Student: The target is the thioredoxin-like protein YdfQ from Prolixibacter.

Target sequence: MHFEELVETEALVLLYFTGPNCSVCHVLRPKVEALVQSEFPKVAFRAVSVDQEPELAASFSVFTVPTVIFFAEGKETFRKVRAFSLDELQGDMSRIYRFFED

Starting minibinder: PEPPLTEEQRRRLREEIEEALENIEYNMEYLRRAVRRGLVSREEARMHIVRNMLGYLNDFRREFGREGAEEYRRRLREVLREERRRHQ

This is the structural model for those sequences.
């Protein structure tokens, strides 16, 4: 699977890298999804299991979970690793998202 | 000098340290697998793990001050000693 194909079809994408036995990932994931659904409805959210997609994770230089990467128009704008706050994530997403609101 | 942590803060600190250590152990195992698959070198994998550990240290220092950072460091050293025994 080509990297550009994964993020080319959407203007805004948040990739959430997770693993099956990552308890922090499982606690954090629904909170991130709820944030995206409520505050960033134009963002496409996709969870990527590093156990199921190890080559994909490596192509994004993701070697620890949880990791989120936010893409705008196919370009990585920021990433956050391990214990990040939802407030920090929301702030960073908002700085980019405002340019895509009507 | 910082004020001492309250008993409630110490309880929260212990819980968050356990969560951080579990995450570090998961990421170490994932990276061992990634090295075996040829997706990352052993040296680069070690760098990712060190960044993971240091990131938590900075988080604990920010949230719980020096006392929290020192307790996390103490617990992390215990985990690393056990990991060395398991993989010698």
């Amino acid at each position: 699977m080509h990297f550009e194909e994964l993020v080319e079809t959407e203007a805004l994408v948040l990739l959430y890298f997770t693993g099956p036995n990552c308890s922090v990932c499982h606690v954090l994931r629904p909170k991130v999804e709820a944030l995206v659904q409520s505050e960033f409805p134009k963002v496409a959210f996709r969870a990527v299991s590093v156990d199921q997609e190890p080559e994909l994770a490596a192509s994004f230089s993701v070697f620890t979970v949880p990791t989120v990467i936010f893409f705008a128009e196919g370009k990585e704008t920021f990433r956050k690793v391990r214990a990040f706050s939802l407030d920090e994530l929301q702030g960073d997403m908002s700085r980019i998202y405002r340019f895509f609101e009507d | 000098p910082e004020p001492p942590l309250t008993e409630e803060q110490r309880r929260r600190l212990r819980e968050e340290i356990e969560e951080a250590l579990e995450n570090i152990e998961y990421n170490m195992e994932y990276l061992r697998r990634a090295v075996r698959r040829g997706l990352v070198s052993r040296e680069e994998a070690r760098m990712h793990i060190v960044r993971n550990m240091l990131g938590y240290l900075n988080d604990f220092r920010r949230e719980f001050g020096r006392e929290g950072a020192e307790e996390y460091r103490r617990r992390l050293r215990e985990v690393l000693r056990e990991e060395r025994r398991r993989h010698q």

None of these binders has been made or tested; all structures and binding effects are predictions.

If we swap in N23W and N52T, does the binder hold the target any differently?

Tutor: Yes, its predicted hold is far weaker, so the start remains the incumbent. Binder Asn23 hydrogen-bonds to the backbone of target Val65, while binder Asn52 only grazes target Arg82. The variant has no reliable placement. Bulky tryptophan may disrupt the backbone bond, but the swaps aren't separated.

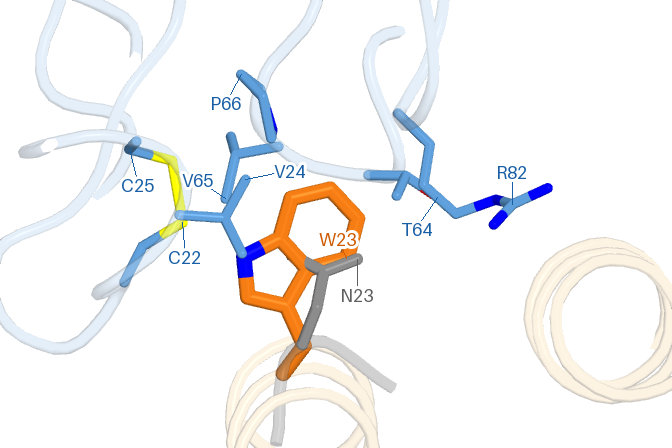
N23W near target Val24, Val65 and Pro66, with the old side chain gray, the new one orange and target residues blue. Only one of the repeated predictions is pictured each time, with dashes for its possible hydrogen bonds; a bond that most other predictions lack is treated as absent in the text.

Student: I only want swaps that improve binding. Does D59F qualify?

Tutor: It does; predicted binding rises, making this the incumbent. On the binder's second helix, Asp59 forms a salt bridge with target Arg82, whereas phenylalanine rests against target Ala83. Arg82 loses its hydrogen bond to binder Gly55's backbone but pairs with binder Glu19. The new nonpolar contact or the surrounding adjustments could explain the gain.

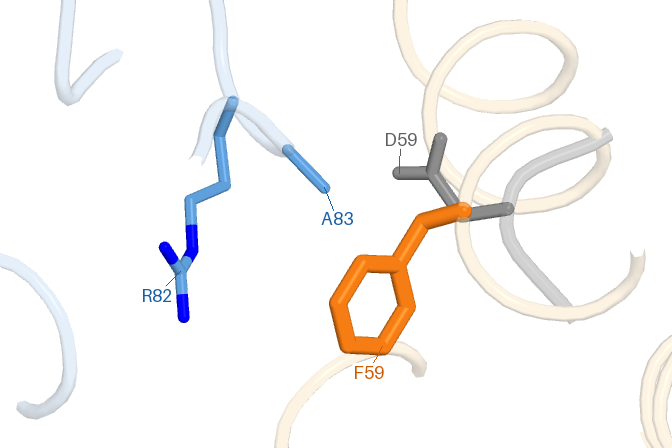
D59F beside target Arg82 and Ala83.

Student: Summarise what E29G does to binding.

Tutor: Predicted binding is essentially unaltered, and the incumbent stays. Position 29, on the binder's first helix, makes no lasting target contact as either glutamate or glycine.

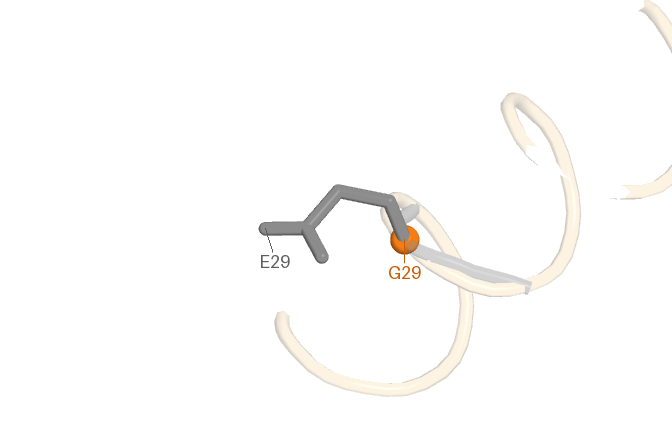
E29G, with no target residue near enough to draw.

Student: Do N23L and N27Q change the binder's hold?

Tutor: Yes, the modelled hold is much poorer, so both are dropped. These first-helix asparagines each hydrogen-bond to target Val65's backbone. Leu23 touches target Val24 and Pro66, but its side chain cannot hydrogen-bond. The longer Gln27 stays against target Thr64 and bonds to target Phe63's backbone instead. Losing the Val65 bonds is the likely cost, since backbone groups demand precise reach.

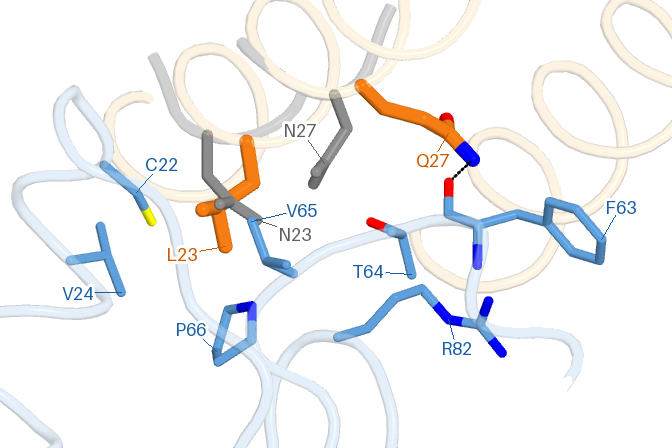
N23L and N27Q near target Val24, Phe63, Thr64, Val65 and Pro66.

Student: Does A34M with F59D qualify as an improvement?

Tutor: It qualifies; computed binding goes up, and this becomes the incumbent. First-helix Ala34 touches only target Phe63, while methionine also reaches target Pro54 and Ala58. Binder Asp59 returns, along with its salt bridge to target Arg82. A34M is now the sole difference from the start, so it earns the gain over that design, probably by covering more nonpolar surface.

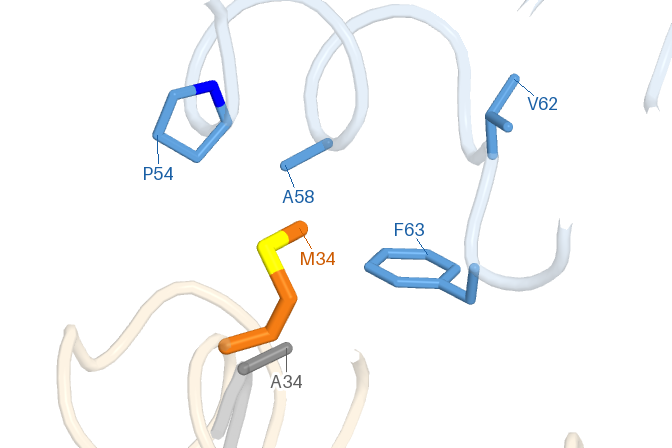
A34M among target Pro54, Ala58, Val62 and Phe63.

Student: What is the consequence of Y26M?

Tutor: Reduced predicted binding, so tyrosine stays. From the binder's first helix, Tyr26 lies across target Gly19, Asn21, Cys22 and Val65. Methionine keeps all but Gly19, suggesting that a broad ring covers this loop surface better than a slender chain.

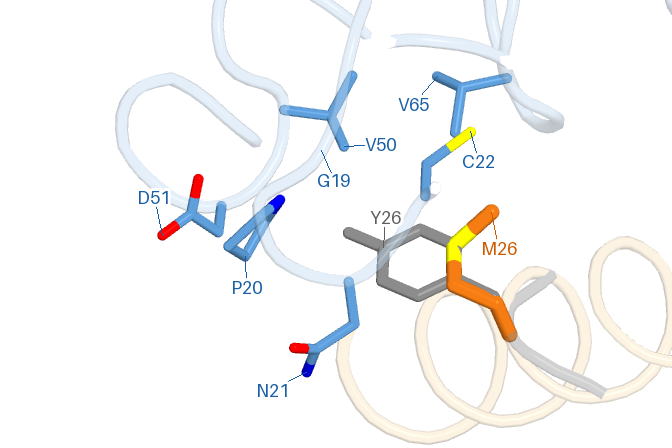
Y26M near target Gly19, Asn21, Cys22 and Val65.

Student: With V40P, does the binder hold on any differently?

Tutor: Not really; the prediction is about the same, and we keep the incumbent. Either residue in this binder loop touches target Phe63, so proline seems an adequate substitute. Elsewhere, binder Arg37 gains a salt bridge to target Glu55, and binder Tyr30 loses contact with target Thr64.

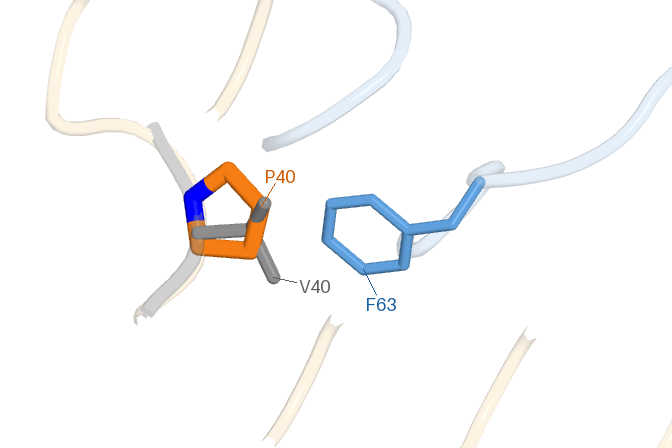
V40P beside target Phe63.

Student: Does the step with E25R and R37L make the cut?

Tutor: It doesn't; expected binding is flat, so neither is kept. Both sit on the binder's first helix. Position 25 has no stable target contact with either charge, and leucine at 37 meets target Pro54 as arginine does, a contact that presumably needs no charge.

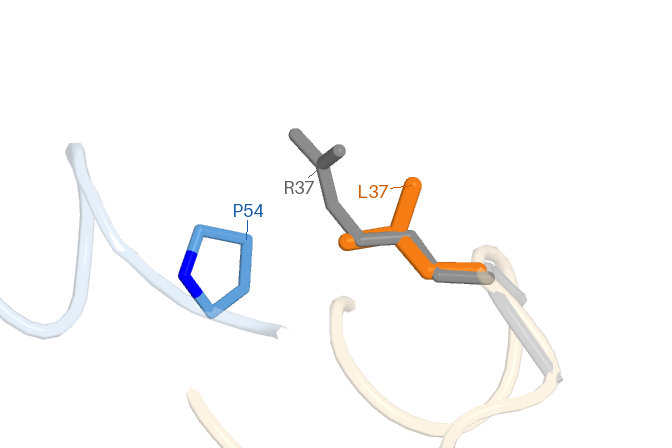
R37L beside target Pro54.

Student: Sum up the effect of Y26L with Y56E.

Tutor: Greatly reduced binding is predicted, and the incumbent stands. Binder Leu26 keeps target Asn21 and Cys22 but misses Gly19 and Val65. On the second helix, Glu56 still lies against target Arg82, as the tyrosine does. Reduced coverage at 26 fits the methionine result, though either swap may contribute.

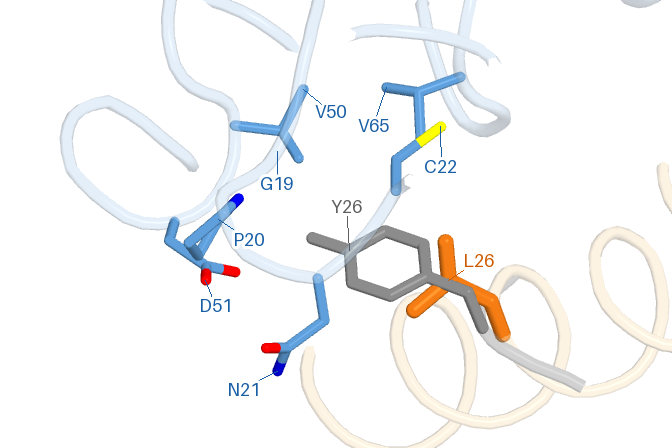
Y26L near target Gly19, Asn21, Cys22 and Val65.

Student: If we swap in Y30D and D59I, does the hold change?

Tutor: Yes, the predicted hold falls sharply, and we discard the pair. First-helix Tyr30 contacts target Val50, Phe63 and Thr64 and hydrogen-bonds to the backbone of target Val62. The variant has no trustworthy bound arrangement. Aspartate would bring charge to a largely nonpolar patch, and isoleucine cannot form a salt bridge with target Arg82. Since phenylalanine works at binder position 59, I suspect Y30D more, without proof.

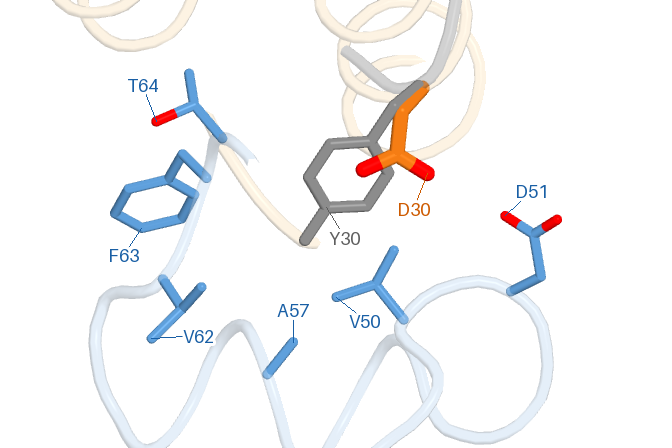
Y30D near target Val50, Val62, Phe63 and Thr64.

Student: Is N27W worth keeping for better binding?

Tutor: No; computed binding drops steeply. Binder Asn27 fits against target Thr64 while bonding to target Val65's backbone, and with tryptophan the binder finds no convincing position. This lone swap suggests that a large ring cannot replace the small amide here.

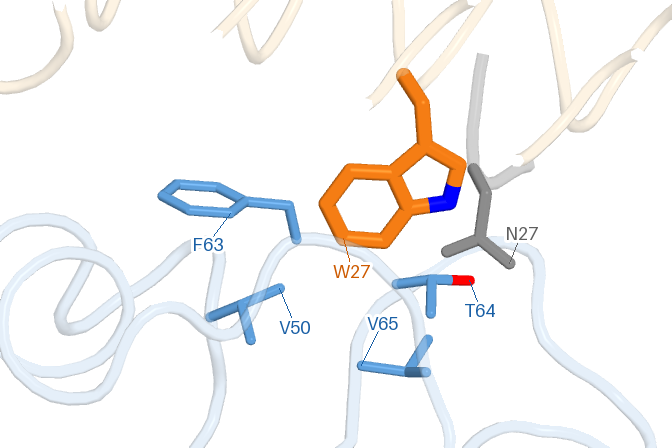
N27W near target Val50, Phe63, Thr64 and Val65.

Student: What do N27H and D59V do to binding?

Tutor: They greatly reduce it in the prediction, so neither carries forward. How the variant docks is uncertain. Histidine may fail to reproduce binder Asn27's bond to target Val65, and valine cannot pair with the charge of target Arg82. Their shares of the loss are unknown.

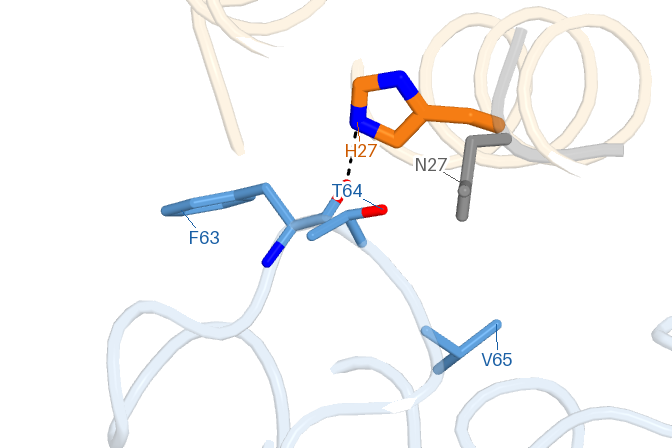
N27H beside target Phe63, Thr64 and Val65.

Student: Does V40A alter the binder's grip?

Tutor: Yes, the modelled grip weakens, so valine stays. Alanine in this binder loop still touches target Phe63, so the contacts alone don't explain the loss. Perhaps it fills the space less fully than valine or proline.

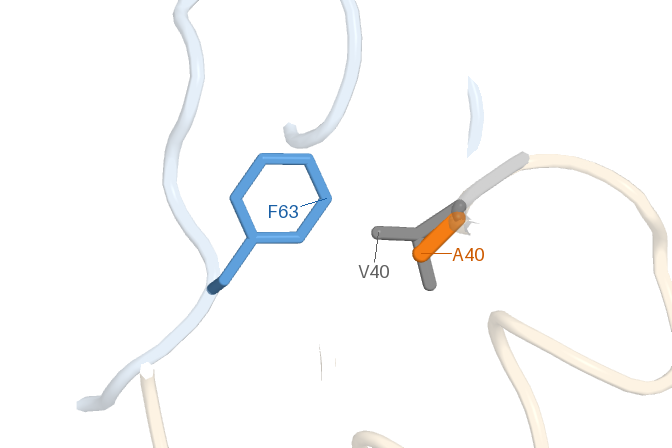
V40A beside target Phe63.

Student: Do E22D and M34K count as an improvement?

Tutor: They don't; predicted binding is far lower, and the incumbent stays. First-helix position 22 only brushes target Ser23 either way. Binder Lys34 bonds to target Val62's backbone but gives up methionine's packing against target Pro54, Ala58 and Phe63, while binder Tyr30 loses its own Val62 bond. Charge on this nonpolar patch is the likelier cause, though it isn't isolated.

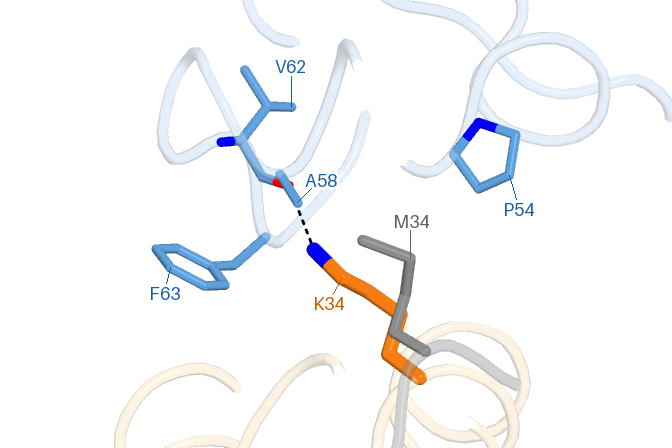
M34K among target Pro54, Ala58, Val62 and Phe63.

Student: Summarise the step with L31V and L39E.

Tutor: Much weaker binding is expected, so both are set aside. First-helix Leu31 rests on target Phe63, which the shorter valine scarcely reaches. In the binder's loop, Leu39 covers target Pro54, Glu55 and Ala58; glutamate keeps the Ala58 contact but puts a negative charge near Glu55. Poorer packing and repulsion plausibly both matter.

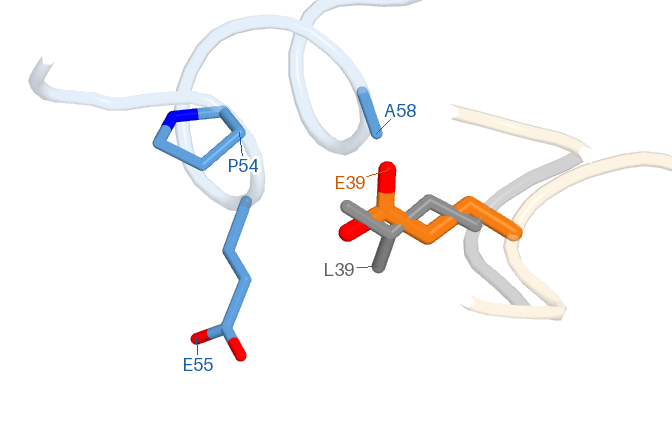
L39E near target Pro54, Glu55 and Ala58.

Student: With E19M and N52H, is the hold any different?

Tutor: Yes, it is predicted to hold better, and this becomes the incumbent. First-helix Glu19 hardly meets target Val24, whereas methionine settles against target Val24 and Val27, a good match for their nonpolar side chains. Second-helix Asn52 contacts target Thr64, and the larger histidine adds target Arg82. Either swap or both could supply the gain.

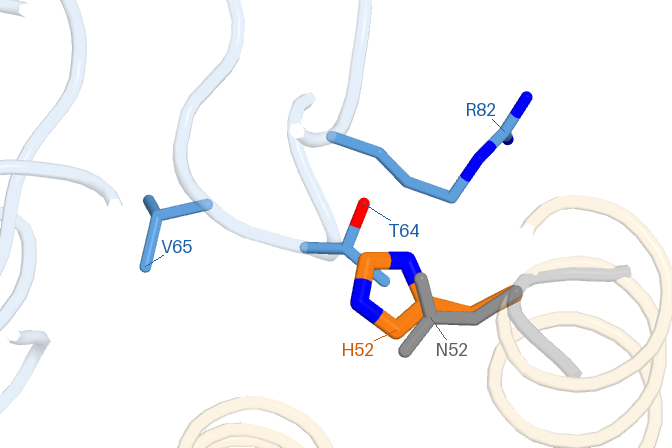
N52H near target Thr64, Val65 and Arg82.

Student: Does Y26E with G55A earn a place?

Tutor: It doesn't; computed binding goes down. In the incumbent, binder Tyr26 spans target Gly19 through Cys22 plus Val65, and hydrogen-bonds to target Asp51. Glutamate retains only Asn21 and Cys22. Second-helix Ala55 meets target Arg82 more fully than glycine, but apparently cannot make up for the missing ring.

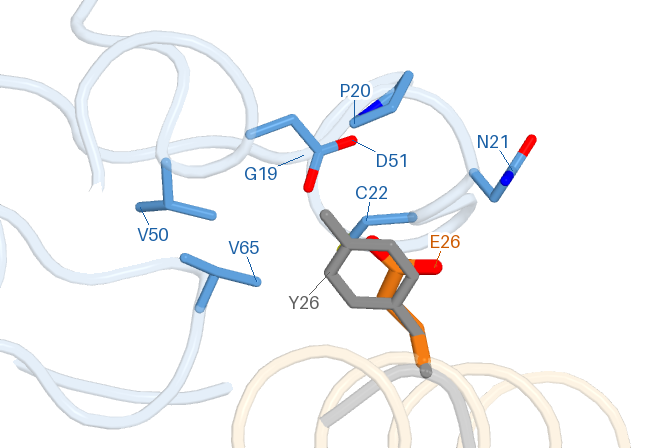
Y26E near target Gly19, Pro20, Asn21, Cys22, Asp51 and Val65.

Student: Which design comes out best overall?

Tutor: The one carrying E19M, A34M and N52H. Its predicted binding is far better than the start's, and its interface is modelled with confidence.

Final sequence: PEPPLTEEQRRRLREEIEMALENIEYNMEYLRRMVRRGLVSREEARMHIVRHMLGYLNDFRREFGREGAEEYRRRLREVLREERRRHQ

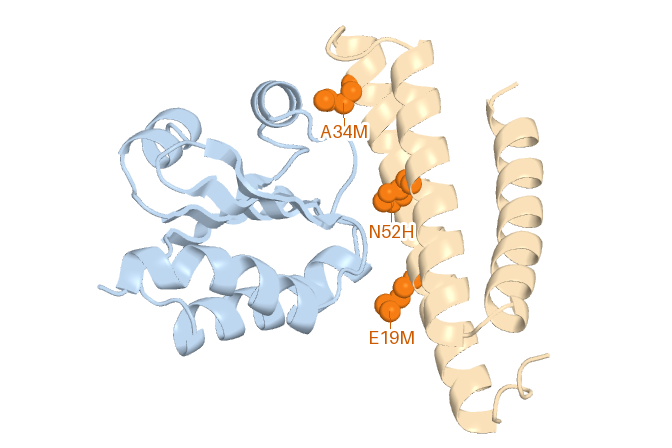
The final complex, with the target pale blue, the binder pale orange and the side chains changed by E19M, A34M and N52H as orange spheres.

Student: So what does this target want from a binder?

Tutor: The predictions favor small amides at binder positions 23 and 27, where asparagines bond to target Val65's backbone. Alongside them, they favor tyrosines at 26 and 30, which combine broad packing with hydrogen bonds.

They also favor nonpolar side chains of sufficient size around target Phe63, Pro54 and Ala58: binder Leu31, Met34, Leu39 and valine or proline at 40. Binder Met19, on target Val24 and Val27, and binder His52, on target Thr64 and Arg82, are favored as a pair. Binder position 59 can use aspartate for a salt bridge or phenylalanine for packing, while 25, 29 and 37 seem tolerant of the swaps tried.

The predictions argue against replacing the binder's Asn23 or Asn27, removing the rings at 26 and 30, shortening the side chains around target Phe63, or putting charge at binder positions 30, 34 and 39, though several of those warnings rest on paired swaps.